# A nanobody interface with a Pseudomonas DUF2300 protein

The starting design was a 117-residue nanobody modelled against a largely helical surface of a DUF2300 domain-containing protein from Pseudomonas.

Target sequence, possibly a single domain: MSRPLTWLVLCFLPLLATAEEAPLRLAWKTAGGYELVQLNTTQVLSREPLPADLQTPLGSLWKLFVYAWLVDTDQQEPAYDCHGQDHEEVYCCTPGGNIARDAALVRSCGLYFDPKRLSLDAGRWRDYWQARQAPAWLQSLDHLQPQTRVPVAQLLEALRTLPAQDAARR

Starting nanobody: DVQLVESGGGVVQPGGSLRLSCVASGYTSSLFIMGWYRQAPGKEREKVAHIYASGSTDYADSAKGRFTISRDESKNTVYLQMNSLRPEDTAAYYCRANSVRPFLRYWGQGTLVTVSS

A model of the two together, with the target as the first chain:
């Protein structure tokens, strides 16, 4: 005597890979100090004073600090010559060509601003940024790399003190 | 603010020497670089030499080996010793100071150097 009671409920729930919506985080200076705002596509999720310990990678901004040094101290560095030997030259120029300082900044040519190529003097670099009361990470050439994590508040303050007109020279 | 006054320019024969002086006054504690620039007629102004607050120096290629920048902190004075002068060194020479405030610069009025026989 067989009792086949097989309830096959086939619930094909689609496997929704719900990508977690990471909020966009923005920070800027206001009259009351630096603020951190979190938002998604439709609304502001939070607004708070910028935490002093919030960090970010320095990224491409390291080149801007080298550029400011070169302009403000009137360095006479050579142009970068492209030889076709480095994959990063795609940001600079074609083999046989060269690139000068201003174009190198605009194109984000990191090879141009390499402290080793420029023979940057660590003592003069430190003295320059220390006189500006810059954070310790900016006073050291060793920390001048894309992966260096820095406090967002210190980064924003360092950027705010760079005069845009003078830094551009153009 | 900061004021820079140059002196020591003049007429000299090729191979001769001159010493330029730049006296700084005012809020000089804000300065971290002092230096000399020159401008020949019809040419762009060019860097000649810098001296940093630390005492380190740098020079344009045209000045290396012939010119020496130095500082007397007790007198707030920067000097440019120019030796083995050539006709192409003929220019107006300007003292410049860089403030610790980014890209803020002060200029002197200039002093004329003429190298001719």
């Amino acid at each position: 005597m067989s009792r086949p009671l097989t309830w096959l409920v086939l619930c094909f729930l689609p496997l929704l890979a719900t990508a977690e919506e990471a909020p966009l985080r923005l920070a800027w200076k206001t009259a009351g100090g630096y603020e951190l705002v979190q938002l998604n596509t439709t609304q502001v999720l939070s607004r708070e004073p910028l935490p002093a310990d919030l960090q970010t990678p320095l990224g491409s901004l390291w080149k801007l600090f080298v550029y400011a040094w070169l302009v403000d101290t009137d360095q006479q560095e050579p142009a970068y010559d492209c030889h076709g030997q480095d994959h990063e030259e795609v940001y600079c120029c074609t083999p046989g060509g060269n690139i000068a300082r201003d174009a190198a900044l605009v194109r984000s040519c990191g090879l141009y601003f390499d402290p080793k190529r420029l023979s940057l003097d660590a003592g003069r670099w430190r003295d320059y940024w220390q006189a500006r009361q810059a954070p310790a990470w900016l006073q050291s050439l060793d920390h001048l790399q894309p992966q260096t994590r820095v406090p967002v508040a210190q980064l924003l303050e360092a950027l705010r003190t760079l005069p845009a007109q003078d830094a551009a020279r153009r | 603010d900061v004021q820079l006054v140059e002196s020591g320019g003049g007429v000299v024969q090729p191979g001769g020497s001159l010493r330029l002086s730049c006296v700084a006054s005012g809020y000089t504690s804000s300065l971290f670089i002092m230096g000399w620039y020159r401008q020949a007629p019809g040419k762009e102004r060019e860097k000649v030499a810098h001296i940093y607050a630390s005492g380190s120096t740098d020079y344009a290629d045209s000045a290396k080996g012939r010119f020496t920048i130095s500082r007397d902190e007790s007198k707030n004075t920067v000097y440019l010793q120019m030796n083995s002068l050539r006709p192409e060194d003929t220019a107006a020479y300007y003292c410049r100071a860089n403030s610790v405030r980014p890209f803020l610069r002060y200029w002197g009025q200039g002093t004329l150097v003429t190298v001719s026989s």

All structures were predicted, and each effect on binding was judged from a model's assessment of the interface rather than measured. Numbering is sequential along each chain, not by antibody convention, and residues belong to the nanobody unless assigned to the target.

Framework residues Tyr37 and Lys47 joined Arg96 of CDR3 around target Asp74, while Asn98, Phe103 and Arg105 met target Asp72. CDR2 gathered around target Arg124, and in CDR1, Phe32 and Ile33 rested on target Tyr128 and Thr73, respectively. Each variant was made from, and compared with, the best design so far, termed the working design.

## Contacts across the three loops

The first variant, p.Tyr52Arg + p.Ser56Lys, altered two CDR2 neighbours of target Arg124: Ser56 had hydrogen-bonded to it, and Tyr52 had lain against it while bonding to target Gln75. The variant underperformed in silico. No reliable pose emerged, but two new positive charges would plausibly repel the target's arginine.

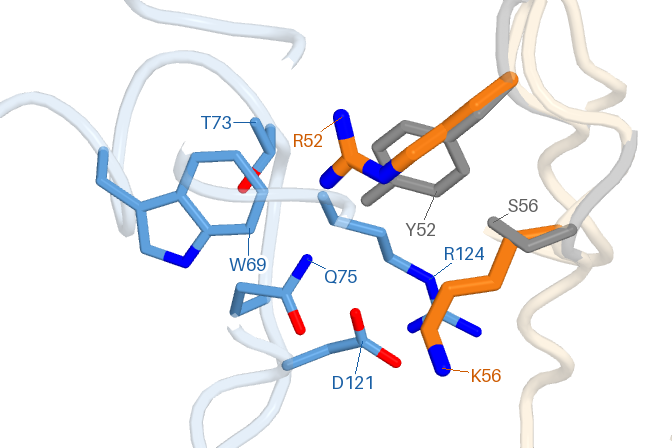
Substitutions p.Tyr52Arg + p.Ser56Lys, with old side chains in gray, new ones in orange, and target residues including Gln75 and Arg124 in blue. Dashes in these pictures mark polar contacts in a single prediction; the text follows the consensus of the predictions, so the two can differ.

In p.Phe32Tyr + p.Tyr52Arg, the same arginine was combined with a hydroxyl on the ring that touched target Tyr128. This pair scored below the starting design and could not be placed with confidence. Arg52 was the shared suspect, although it was never tested alone.

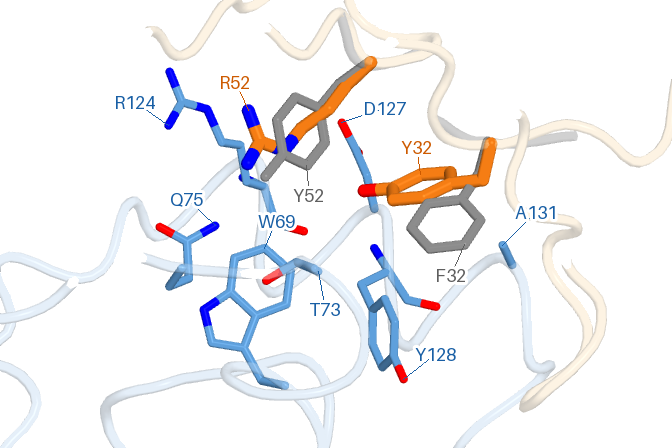
Substitutions p.Phe32Tyr + p.Tyr52Arg with target Gln75, Arg124 and Tyr128.

Next, p.His50Asn + p.Arg105Asn replaced a histidine bonded to the backbone of target Thr73 and an arginine that bonded to the backbone of target Val71 and Asp72 and formed a salt bridge with the latter. The change was expected to hurt binding. The pose was uncertain; short, neutral asparagines probably lacked the reach and charge for these contacts.

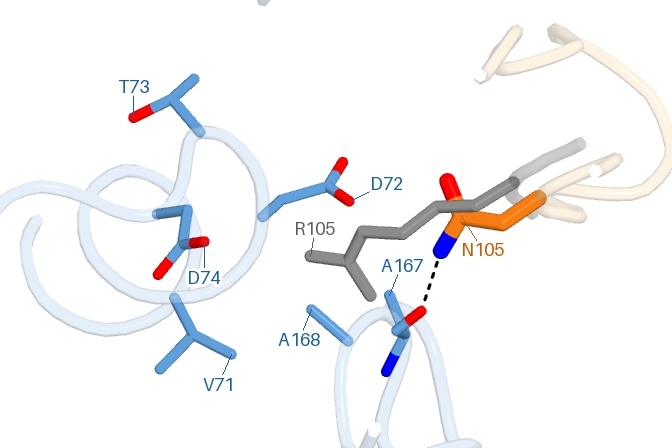
Substitution p.Arg105Asn beside target Val71 and Asp72.

Variant p.Ile33Leu + p.Leu104Gly changed the residue resting on target Thr73 and a CDR3 leucine with no consistent target contact. It underperformed in silico, leaving no dependable pose. Altered branching may have spoiled the fit, or glycine may have loosened CDR3.

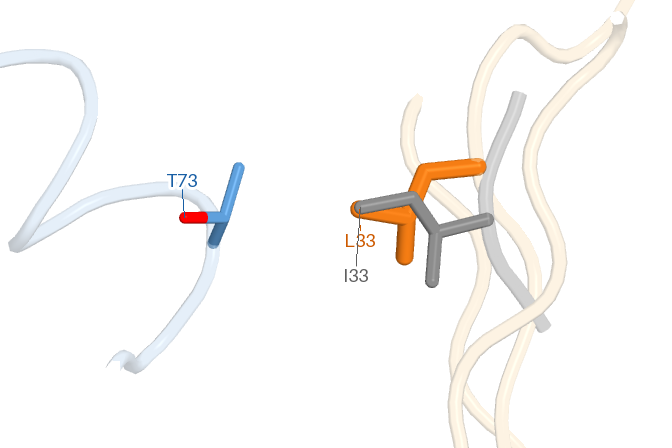
Substitution p.Ile33Leu beside target Thr73.

## CDR3 and the acidic patch

The arginines replaced in p.Arg96Ile + p.Arg105Glu had formed salt bridges with target Asp74 and Asp72, respectively. The result scored below the starting design. Although its contacts could not be assigned, removing one positive charge and reversing another would be expected to suit this acidic patch poorly.

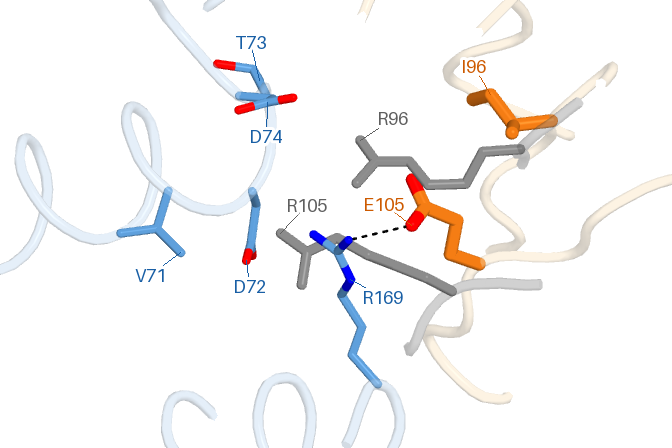
Substitutions p.Arg96Ile + p.Arg105Glu with target Asp72 and Asp74.

With p.Asn98Trp, a large aromatic side chain replaced an amide hydrogen-bonded to the backbone of target Asp72. This variant outperformed the start in silico and became the working design. Trp98 only grazed target Asp72, Thr73 and Asp74, but the pose shifted: Ser54 gained hydrogen bonds to target Asp127, and the Lys47 backbone bonded to target Gln76. Ile33 left target Thr73, and the bonds from Tyr52 to target Gln75 and from Ser56 to target Arg124 disappeared. The benefit probably came more from repositioning than from the tryptophan's own contacts.

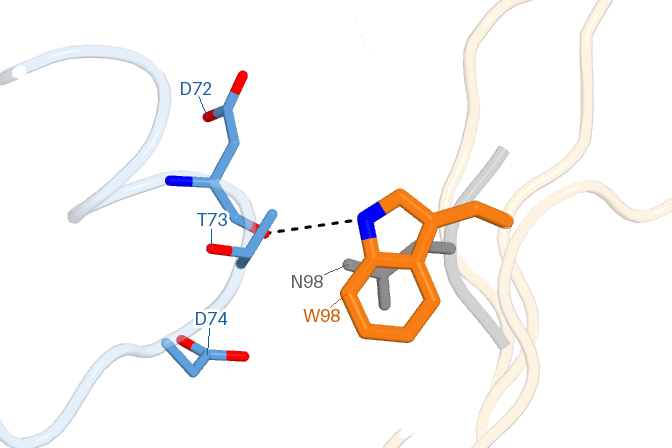
Substitution p.Asn98Trp with target Asp72, Thr73 and Asp74.

## CDR2 and the helix bearing target Asp127

Variant p.Ser54Tyr + p.Arg105His replaced the serine bonded to target Asp127 and the arginine that now engaged target Asp166 and the backbone of target Asp72. It scored far below the working design. In a shifted pose, Tyr54 lay against target Asp127, Gln130 and Ala131, while His105 scarcely reached target Asp72 and Arg169. The added packing apparently could not compensate for the lost polar contacts.

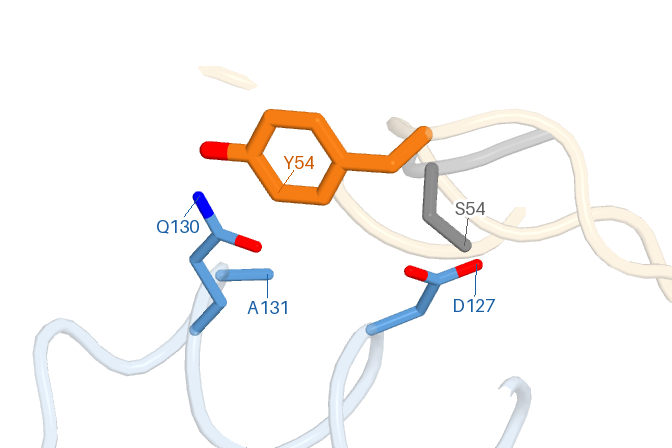
Substitution p.Ser54Tyr with target Asp127, Gln130 and Ala131, the earlier binder overlaid on the variant's pose.

The same two aspartate partners became aliphatic in p.Ser54Ile + p.Arg105Leu, a change expected to hurt binding severely. No trustworthy pose was obtained. Neither new side chain can donate a hydrogen bond, which may explain the result.

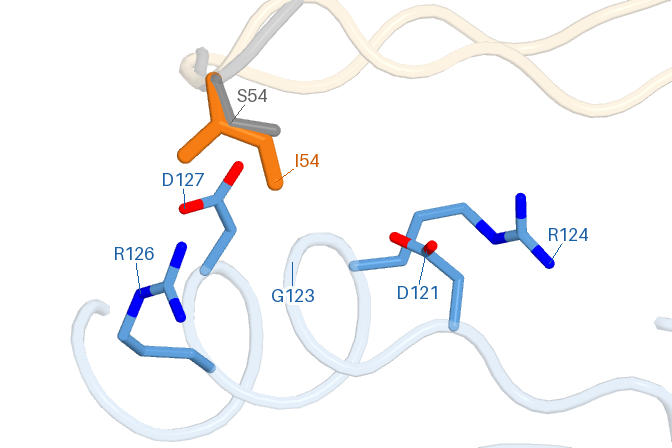
Substitution p.Ser54Ile near target Arg124 and Asp127.

Substitution p.Tyr52Phe removed the hydroxyl from a ring lying against target Arg124 and Asp127. It scored above the working design and was carried forward. Phe52 stayed on target Arg124, Ser56 regained its bond to that residue, and Val100 met target Ala131, although Lys47 lost its bond to target Gln76. The hydroxyl, no longer bonded to target Gln75, may have become a burden to bury.

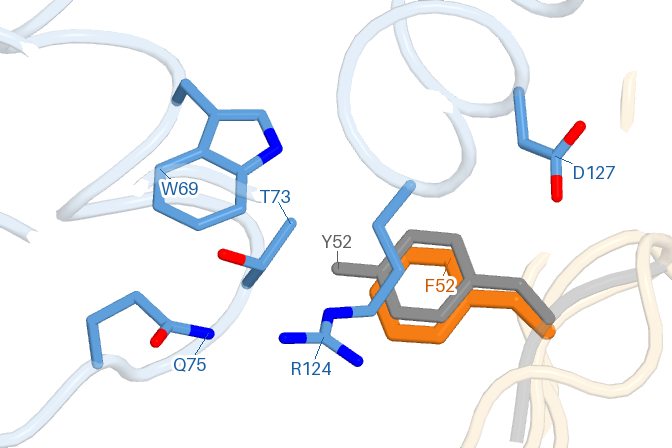
Substitution p.Tyr52Phe among target Trp69, Arg124 and Asp127.

In p.Phe32Tyr + p.Arg105Asn, the changes fell on the ring contacting target Tyr128 and Ala131 and on the arginine engaging target Asp72 and Asp166. The variant underperformed in silico by a wide margin, and its placement was unresolved. Loss of the arginine's charge was a plausible cause, consistent with earlier pairs.

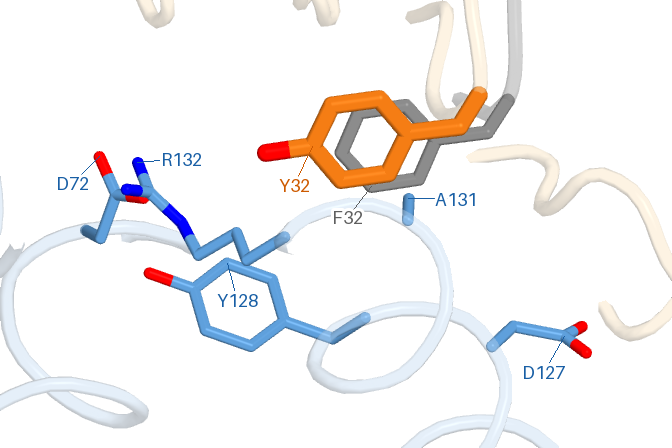
Substitution p.Phe32Tyr near target Tyr128, Ala131 and Arg132.

On its own, p.Ser54Gly removed the side chain of a residue that bonded to target Asp127 through both hydroxyl and backbone. This scored far below the working design. Gly54 hardly touched the aspartate, and Ser56 lost its bond to target Arg124, suggesting that the serine both anchored and steadied CDR2.

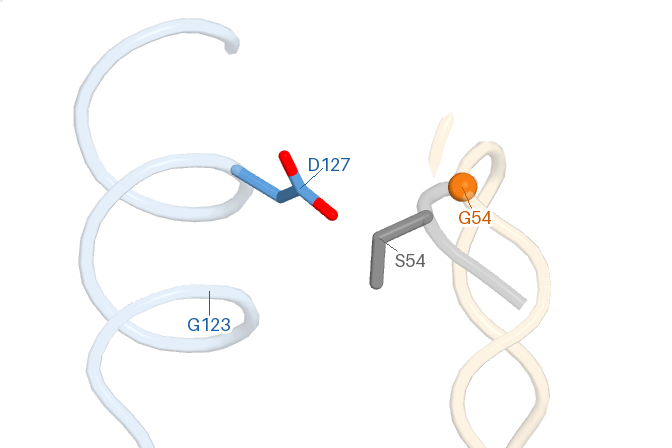
Substitution p.Ser54Gly with target Gly123 and Asp127.

Variant p.Leu31Ile + p.Ala53Pro altered a CDR1 leucine without a stable target contact and an alanine that just brushed target Asp127. The pair was expected to help binding, and both substitutions were retained. Pro53 packed against the aspartate, Ile31 made no lasting contact, and Lys47 lost its bond to the backbone of target Asp74. Proline may have stiffened the loop beside Ser54, though its contribution was not isolated.

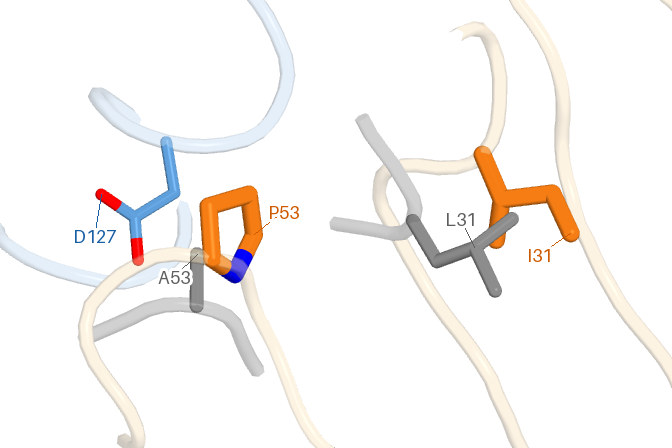
Substitutions p.Leu31Ile + p.Ala53Pro with target Asp127.

## The surface from target Asp127 to Arg132

Variant p.Ser54His + p.Phe103Val exchanged the serine at target Asp127 and a CDR3 ring that by then touched target Tyr128, Arg132 and Ala164. In silico, it underperformed markedly. His54 made only marginal contact with target Asp127, Phe52 and Pro53 lost their packing there, and Val103 lay against target Asp72. Disruption of CDR2 offered one explanation and the smaller side chain at position 103 another.

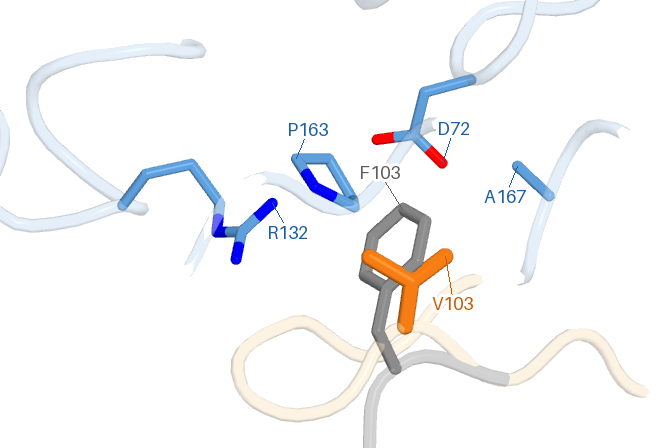
Substitution p.Phe103Val with target Asp72 and Arg132, the earlier binder overlaid on the variant's pose.

Both rings replaced in p.Phe32Tyr + p.Phe103Pro had touched target Tyr128, with Phe32 also on target Ala131 and Phe103 on target Arg132 and Ala164. This variant scored above the working design and replaced it. The pose shifted, and Tyr32 kept the old ring's contacts while adding packing and a hydrogen bond to target Arg132; Pro103 had no persistent contact. Ile33 reached target Tyr128 and Lys47 re-engaged target Asp74, whereas Val100 left target Ala131, and Arg96 and Arg105 lost salt bridges to target Asp166. Removing Phe103 may have made room for Tyr32, whose earlier poor showings had involved different partner substitutions.

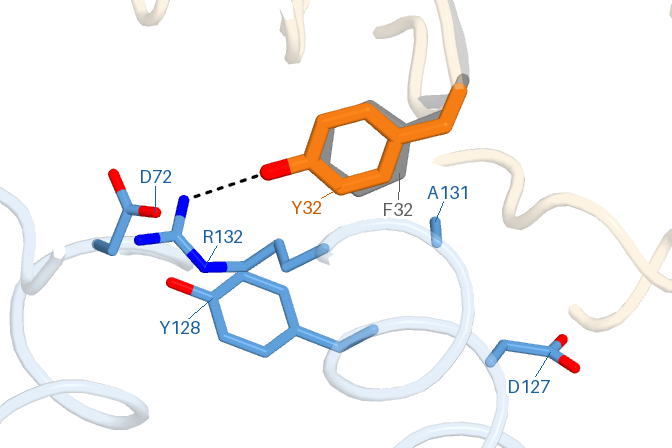
Substitution p.Phe32Tyr with target Tyr128, Ala131 and Arg132.

In this background, p.Ser54Gly again replaced the serine bonded to target Asp127. The substitution was expected to hurt binding. Gly54 only skimmed the aspartate, and packing was lost between Phe52 and target Asp127 and between Ser56 and target Arg124. New contacts with target Asp72 and Thr73 apparently did not compensate.

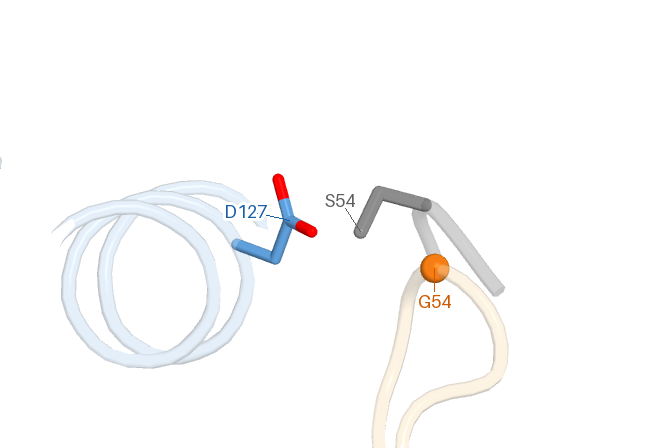
Substitution p.Ser54Gly beside target Asp127.

## The assembled interface

The best design carried p.Leu31Ile + p.Phe32Tyr + p.Tyr52Phe + p.Ala53Pro + p.Asn98Trp + p.Phe103Pro. It scored far above the start, with a confidently predicted interface.

Final nanobody: DVQLVESGGGVVQPGGSLRLSCVASGYTSSIYIMGWYRQAPGKEREKVAHIFPSGSTDYADSAKGRFTISRDESKNTVYLQMNSLRPEDTAAYYCRAWSVRPPLRYWGQGTLVTVSS

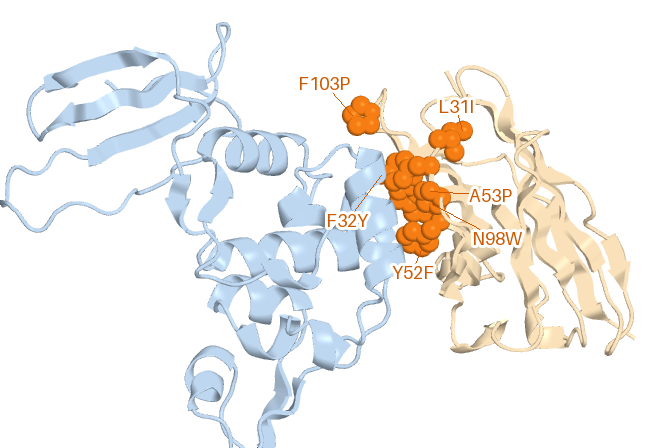
The final complex, with the target in pale blue, the nanobody in pale orange and the substituted side chains as orange spheres.

The predictions favored a small hydrogen-bonding serine at position 54, facing target Asp127, alongside proline at 53 and a nonpolar aromatic ring at 52 against target Trp69, Arg124 and Asp127. They also favored tryptophan at 98, which ultimately packed against target Asp72 and bonded to its backbone, and tyrosine at 32 reaching target Arg132 when paired with proline at 103. At the acidic patch, Tyr37, Lys47 and Arg96 held target Asp74, while Arg105 paired with target Asp72 despite lying near target Arg132 and Arg169.

The clearest change to avoid was loss of Ser54. Positive charges beside target Arg124 and replacement of Arg96 or Arg105 were also disfavored, although that evidence came only from paired substitutions.